# Fitting a nanobody to a DjlA domain-containing protein

A largely helical protein surface that mixes nonpolar and charged side chains poses a chemical problem: a binder must cover the greasy groups closely without leaving nearby charges stripped of water and unpaired. The target here was a co-chaperone DjlA N-terminal domain-containing protein from Pseudomonadota, possibly just one domain of it, and the binder was a nanobody.

Target sequence: MTNFFQDLLDDYHSQIDRHNNRPFMEAAMAACSLVAIADGEVSLSERIRVDQILETLDELKVFDPHEAVDIFNEFNQAILKAPKQGREKAIEALRAVSNNQESASLLIRICVAISEAEGGKSLVDQIEIVMLCSLLGVKPEHCGLYVDDDPTDILAQGEKQDTPPES

Starting nanobody: QVQLQESGGGLVQAGGSLRLSCAASGSISSDSLMGWYRQAPGKQREFVAISDEWAKLRAGSVKGRFTISRDNAKNTVYLQMNSLEPEDTAVYYCNVRSLSTEYWGQGTQVTVSA

The predicted pose of the binder on its target:
Amino acid sequence: MTNFFQDLLDDYHSQIDRHNNRPFMEAAMAACSLVAIADGEVSLSERIRVDQILETLDELKVFDPHEAVDIFNEFNQAILKAPKQGREKAIEALRAVSNNQESASLLIRICVAISEAEGGKSLVDQIEIVMLCSLLGVKPEHCGLYVDDDPTDILAQGEKQDTPPES
Amino acid sequence: QVQLQESGGGLVQAGGSLRLSCAASGSISSDSLMGWYRQAPGKQREFVAISDEWAKLRAGSVKGRFTISRDNAKNTVYLQMNSLEPEDTAVYYCNVRSLSTEYWGQGTQVTVSA
């Protein structure tokens, strides 16, 4: 069986995958930047985790990793230089996943992986990820983010008999 | 331009309760989180609690004693502090933040006597 026909199909699928996944790749690099730079600098461990994600995730493997890392670094520099304007630029890129719950959830799980690069959970990063969940309409518990309160209990208007009445 | 006004601080005996309020004036985005940080003398400012419509997050040190709630119609966040301990003595700061903006209140003193 000739592999020429299969090579042509693989190339066609790769071109379609790059077109379909480019908005997601840009959103992922923006979100990684927002989380990684939250305390003012990107650690080596966080950068290694970005590289690992680019090498392993099907939605991202179709891109040149140097291109994706360049986009990540552009967001980092924009945020460091002018935090409000840089973060607004990153937020604009996140629009690509706002209409797709699966893509938004995957993006949040990527951010959780970045936040755990130092071997523990950064509270600064957790707060950042909670803000991303709010923006994207993703429940934090669906993405492996541990929160102190059960949102269901909070919506039910308070705690049981252990809480004194409020004045 | 957003301005934050805290109220409800004061002196209380250990085991007592206080309720802090923070009202935001001006326009805040619907995806903004409102919450509280505190700073004890000689220590760095630390996270206490933050809330939006979807989630609430509290520091482990206050879990089970502090409850955060929010009135979106009034742009006001509340911190109900129960079973107060002397270690809770600090200036409590209101914080409103989104991914692109951050605002801080002036702070309100909470003092818990033994």
């Amino acid at each position: 069986m000739t592999n020429f026909f299969q090579d042509l199909l693989d190339d066609y699928h790769s071109q379609i995958d790059r077109h379909n996944n480019r908005p997601f790749m840009e959103a992922a690099m923006a979100a990684c930047s927002l989380v990684a730079i939250a305390d003012g600098e990107v650690s080596l461990s966080e950068r290694i985790r970005v590289d690992q994600i680019l090498e392993t995730l099907d939605e991202l493997k179709v891109f040149d990793p140097h291109e994706a890392v360049d986009i990540f670094n552009e967001f980092n520099q924009a945020i460091l230089k002018a935090p409000k304007q840089g973060r607004e630029k990153a937020i604009e890129a996140l629009r690509a996943v706002s209409n797709n719950q699966e893509s938004a959830s995957l993006l949040i799980r990527i951010c959780v992986a970045i936040s755990e690069a130092e071997g523990g959970k950064s509270l600064v990063d957790q707060i950042e990820i909670v803000m991303l969940c709010s923006l994207l309409g993703v429940k934090p518990e669906h993405c492996g983010l541990y929160v102190d309160d059960d949102p269901t209990d909070i919506l039910a208007q308070g705690e049981k008999q252990d809480t004194p009445p409020e004045s | 331009q957003v301005q934050l006004q805290e109220s409800g601080g004061g002196l209380v005996q250990a085991g007592g309760s206080l309720r802090l309020s923070c009202a935001a004036s001006g326009s805040i985005s619907s995806d903004s989180l409102m919450g509280w940080y505190r700073q004890a003398p000689g220590k760095q400012r630390e996270f206490v609690a933050i809330s939006d419509e979807w989630a609430k997050l509290r520091a482990g040190s206050v879990k089970g004693r502090f409850t955060i709630s929010r009135d979106n119609a009034k742009n006001t966040v509340y911190l109900q502090m129960n079973s107060l301990e002397p270690e809770d003595t600090a200036v409590y700061y209101c914080n409103v933040r989104s991914l692109s903006t951050e605002y801080w209140g002036q702070g309100t003193q909470v003092t818990v006597s033994a």

All structures and outcomes were computed, and none was measured in the laboratory. Numbering runs sequentially along each chain and follows no antibody scheme. Each mutant was made from the best design so far and compared with it, beginning with a nanobody that could not be placed reliably on the target.

1. Three changes in the binder's CDR2 loop, E to K at position 53, W to Y at position 54 and R to Y at position 58, together ranked worse than the start. Neither design had a dependable placement, so contacts could not explain the result. The changes were dropped.

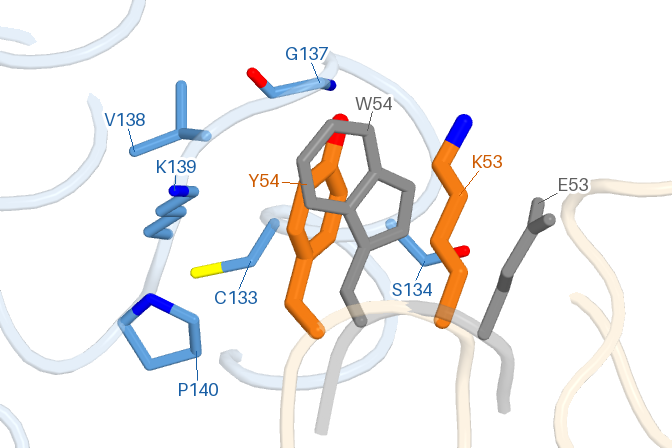
The changes E to K at position 53 and W to Y at position 54, with old side chains in gray, new ones in orange, and target residues including S134, G137 and K139 in blue. Only one of the repeated predictions is pictured each time, with dashes for its possible hydrogen bonds; some don't hold up in repeat predictions, and the text doesn't count them.

2. The calculation disfavored a mutant combining D to E at position 52 and L to V at position 57 in CDR2 with S to L at position 98 in CDR3. Its docking remained uncertain, no single change could be blamed, and the starting design stood.

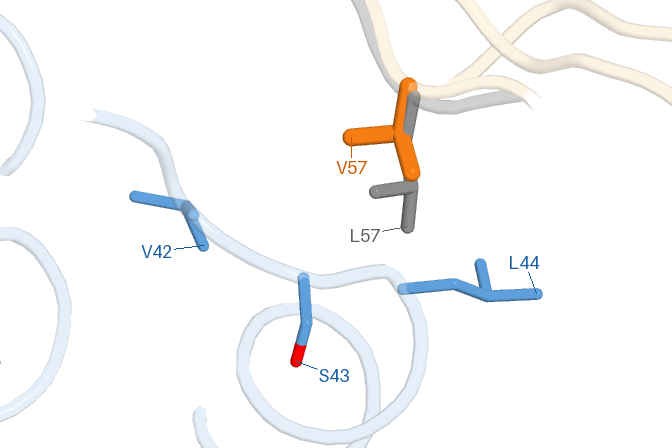
The change L to V at position 57 with target V42, S43 and L44, the old binder overlaid on the new pose.

3. Changing R to F at position 97 in CDR3 was predicted to be harmful. A flexible, positive side chain had become an aromatic ring, but with neither complex reliably modelled, the structural cause was unknown. Arginine stayed.

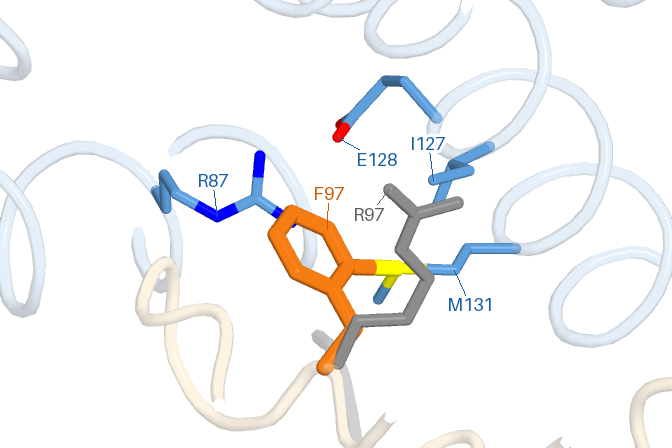
The change R to F at position 97 with target R87, I127, E128 and M131, the old binder overlaid on the new pose.

4. A CDR2 mutant with L to Y at position 57 and R to K at position 58 ranked worse and was discarded. It enlarged one side chain and kept the charge of the next, but gave no trustworthy interface to interpret.

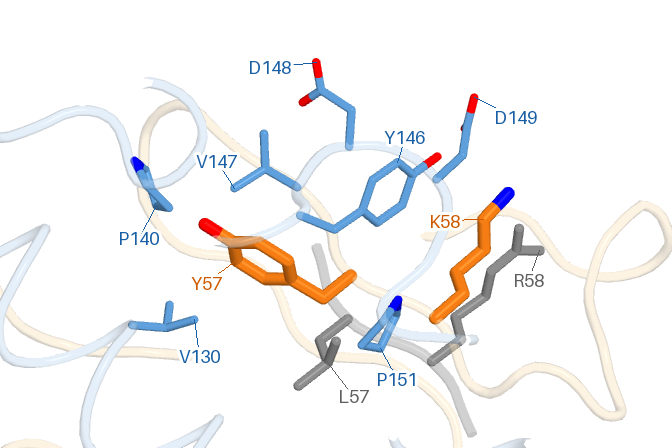
The changes L to Y at position 57 and R to K at position 58, with target residues including V130, P140 and D148.

5. The change of L to G at position 33 in CDR1 was predicted to be helpful. The nanobody now took up a credible position, with G33 just grazing target M131. Since glycine has no side chain to bury, the gain may have come from removing an obstructing leucine or from freeing the backbone. This mutant became the best design so far.

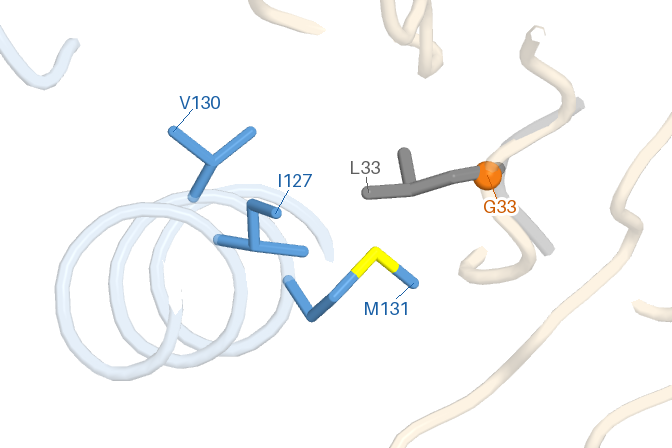
The change L to G at position 33 with target I127, V130 and M131.

6. Changing R to Y at position 58 was predicted to be harmless, leaving the rank about the same. Arginine had lain against target D148, forming a salt bridge and a backbone hydrogen bond, whereas tyrosine only brushed target D148 and P151. The binder shifted and brought its D52 against target M131, which may have offset the loss. The change was not kept.

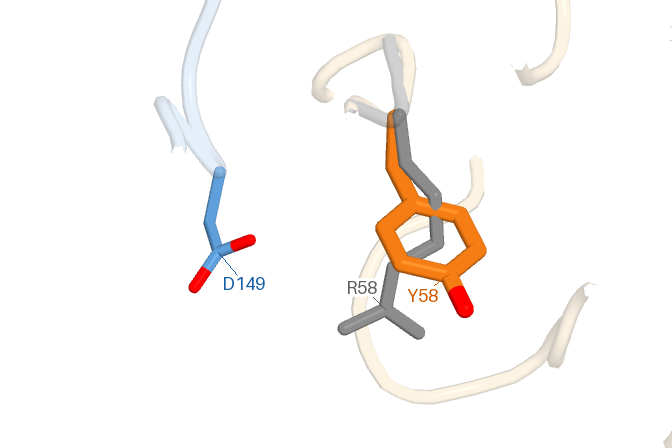
The change R to Y at position 58 with target D149, the old binder overlaid on the new pose.

7. With W to Y at position 54 and S to T at position 98, the mutant ranked far better. Tryptophan had rested on target S134, G137 and K139 and formed a hydrogen bond to the S134 backbone. The smaller tyrosine kept only the packing against S134 and G137, while position 98 skimmed target M131 both before and after. These local contacts did not explain the gain, but the binder also moved, settling its R97 against M131. Better overall seating was therefore a possible cause, though neither change could be credited alone. Both were carried forward.

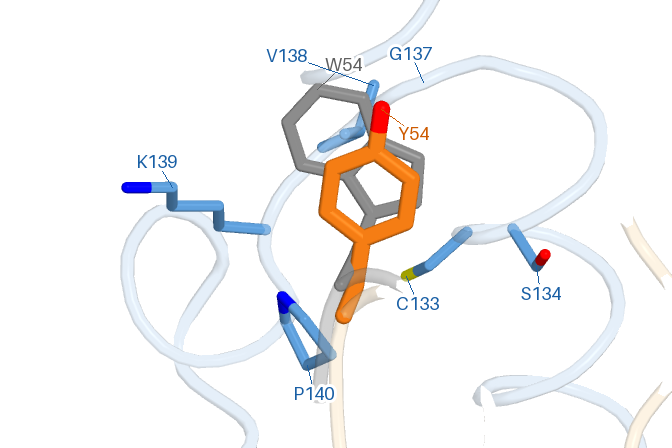
The change W to Y at position 54, with target residues including S134, G137 and K139.

8. The calculation disfavored T to D at position 101 in CDR3. Threonine had made only glancing contact with target K84. Aspartate formed a salt bridge to that lysine but also approached the negative target E88, and binder A55 lost its contact with target V147. Repulsion and lost packing probably outweighed the new ion pair, and threonine was retained.

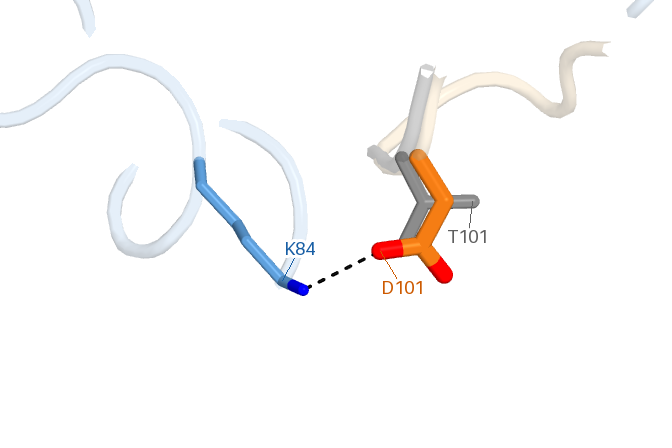
The change T to D at position 101 with target K84.

9. Combining K to R at position 56, L to Y at position 99 and S to N at position 100 was predicted to be very harmful. Beforehand, L99 in CDR3 had nestled among target I91, M131, L132 and L135, with a backbone hydrogen bond to target R87. Binder K56 had only brushed target V147 and D148, and S100 had lightly met target K84, R87, E88 and I91. Afterward, the nanobody could no longer be placed with confidence. A larger, more polar residue in the leucine's nonpolar niche was a plausible cause, although the other changes could have contributed. All three were dropped.

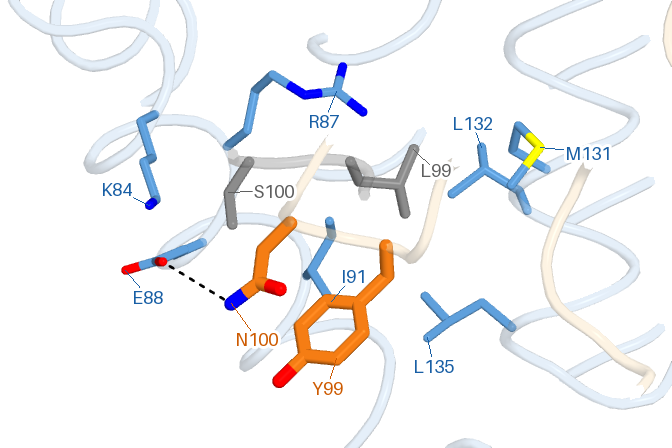
The changes L to Y at position 99 and S to N at position 100, with target residues including R87, I91, M131, L132 and L135.

10. A CDR2 mutant with D to A at position 52, E to I at position 53 and R to Y at position 58 was strongly favored by the calculation. Position 52 moved from target S134 to the nonpolar V130. Where E53 had lacked a steady partner, I53 lay against target S134 and P164 and made a backbone hydrogen bond to S134. Position 58 exchanged its salt bridge with target D148 for a faint contact with L123. As the binder shifted, its Y54 also reached target C133 and V138. Removing two acidic groups may have let the loop lie closer at a lower cost in shed water, but the changes were not separated here. All three entered the best design so far.

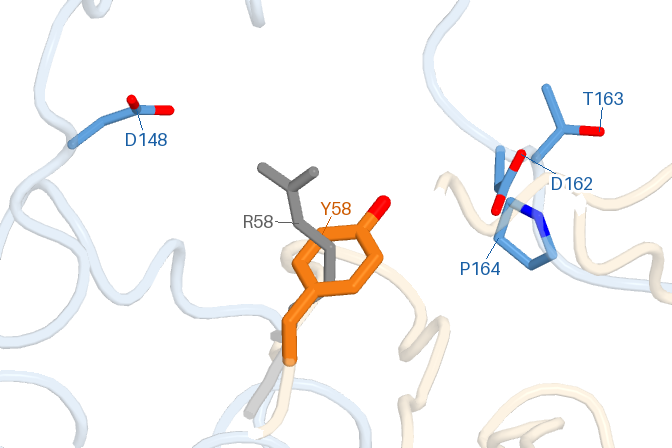
The change R to Y at position 58 with target D148, D162, T163 and P164.

11. Changing Y to H at position 58 together with R to K at position 97 gave a mutant that ranked worse. Histidine lost the marginal contact with target L123. Arginine, although close to the positive target R87, had paired with target E128 and lain along M131, whereas lysine merely grazed I127 and M131. In the shifted complex, binder Y54 gained target P140, but A52 lost V130. Positive charge alone thus seemed insufficient at position 97, though the histidine clouded that inference. Neither change was kept.

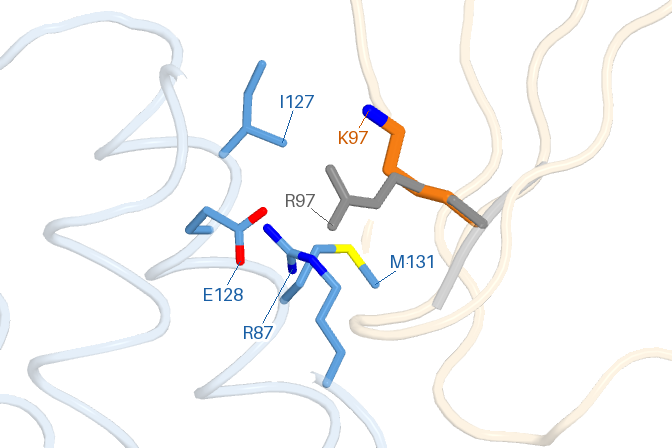
The change R to K at position 97 with target R87, I127, E128 and M131.

12. The change of I to S at position 53 was predicted to be harmless. The binder moved, and serine gave up target P164 while preserving both the packing and the backbone hydrogen bond at target S134. This suggested that a large nonpolar side chain was dispensable here. With no clear gain, isoleucine stayed.

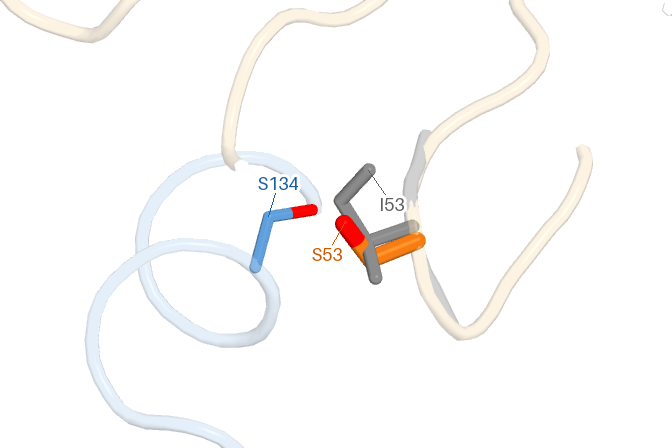
The change I to S at position 53 with target S134, the old binder overlaid on the new pose.

13. A mutant with L to W at position 99 ranked far worse. Tryptophan kept the backbone hydrogen bond to target R87 and lay against R87, I91 and L135, but lost leucine's contacts with M131 and L132. The binder was displaced, separating its D31 from target L135, A52 from V130 and A55 from P140. The ring was probably too bulky for the niche, so that one misfit in CDR3 disturbed both other loops. Leucine was retained.

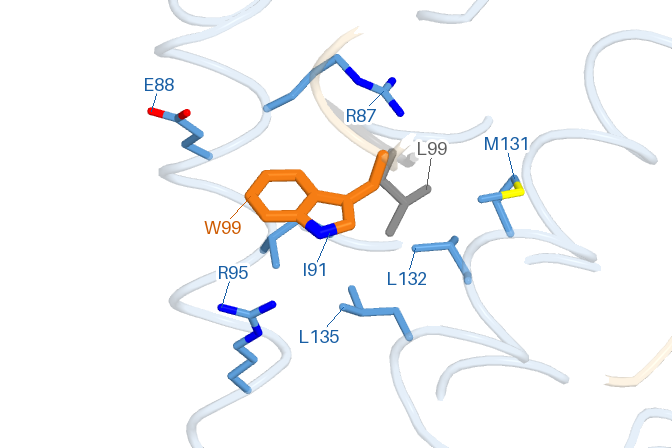
The change L to W at position 99, with target residues including R87, I91, M131, L132 and L135.

14. The calculation neither favored nor disfavored S to A at position 32 in CDR1. Both residues only skimmed target M131, so the serine hydroxyl apparently contributed little. The change was not adopted.

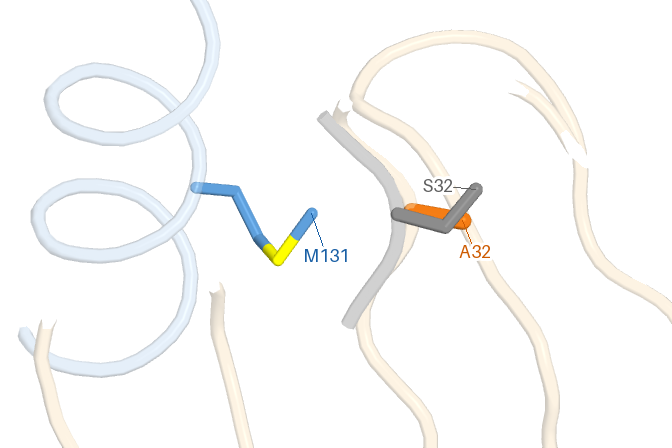
The change S to A at position 32 with target M131.

15. With S to N at position 29 in CDR1, the mutant ranked about the same. Although the binder shifted, neither residue held a steady contact with the target, as might be expected of a position left in water. Serine stayed.

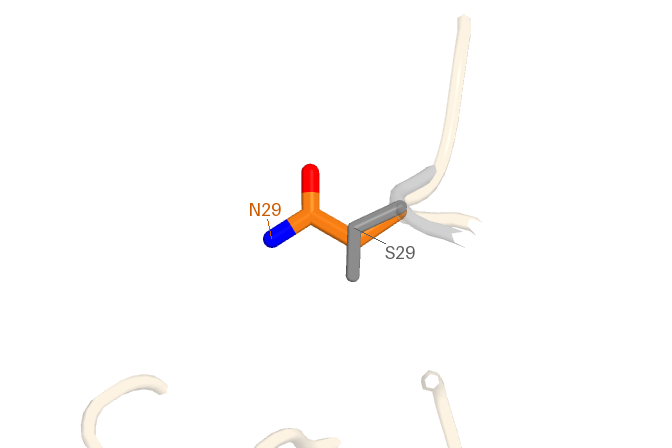
The change S to N at position 29, with the old binder overlaid on the new pose and no target residue near enough to draw.

16. Together, Y to F at position 54, A to G at position 55 and R to S at position 97 were strongly disfavored by the calculation. The ring at position 54 kept target G137, V138 and K139 and gained P140, but left C133 and S134. Alanine had rested on target V130 and P140, while glycine only brushed V147 and D149. Serine lost the salt bridge to target E128 and most of the contact with M131. Elsewhere, binder L99 gained target E128 and A52 lost V130. Several losses probably added up, and the mutant was discarded.

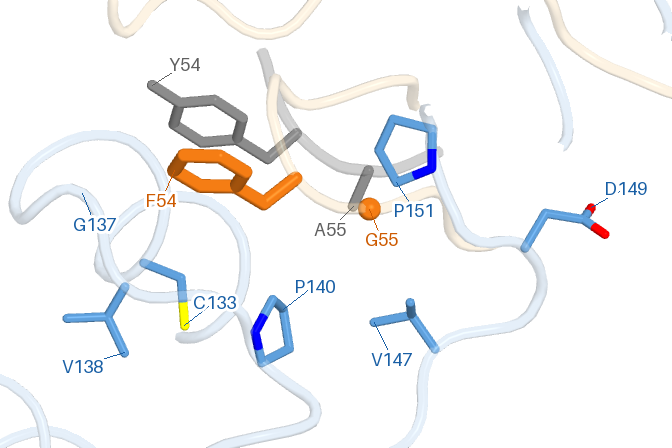
The changes Y to F at position 54 and A to G at position 55, with target residues including C133, G137, V138, P140 and V147.

The best design overall was mutant 10, which ranked far better than the start and had a confidently predicted interface. It differed from the start in carrying G33, A52, I53, Y54, Y58 and T98.

Final nanobody: QVQLQESGGGLVQAGGSLRLSCAASGSISSDSGMGWYRQAPGKQREFVAISAIYAKLYAGSVKGRFTISRDNAKNTVYLQMNSLEPEDTAVYYCNVRTLSTEYWGQGTQVTVSA

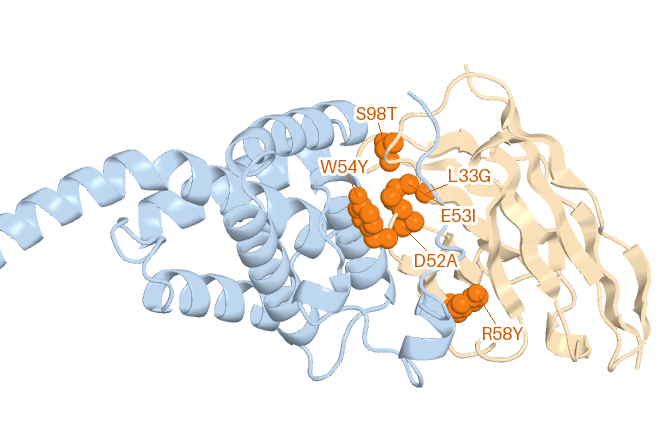
The whole final complex, with the target in pale blue, the binder in pale orange and side chains that differ from the start as orange spheres.

The predictions favored a binder that covered the nonpolar face of the target helix around V130 and M131 with side chains of fitting size. In CDR3, this meant leucine at position 99, among target I91, M131, L132 and L135, and arginine at position 97, reaching both M131 and E128. In CDR2, the favored design had small alanines at positions 52 and 55 against target V130, tyrosine at 54 across the helix end and adjoining loop, and leucine at 57 against target Q126, I127 and V130. Position 53 accepted isoleucine or serine, each with a backbone hydrogen bond to target S134, and position 33 was better as glycine than leucine.

Binder D31, F47, S51, N72 and S100 added modelled contacts whose individual worth was untested, while positions 29, 32 and 58 tolerated the single changes tried. The predictions argued against bulky rings at position 99, against replacing R97, and against aspartate at position 101, where a salt bridge came with a like-charged neighbor.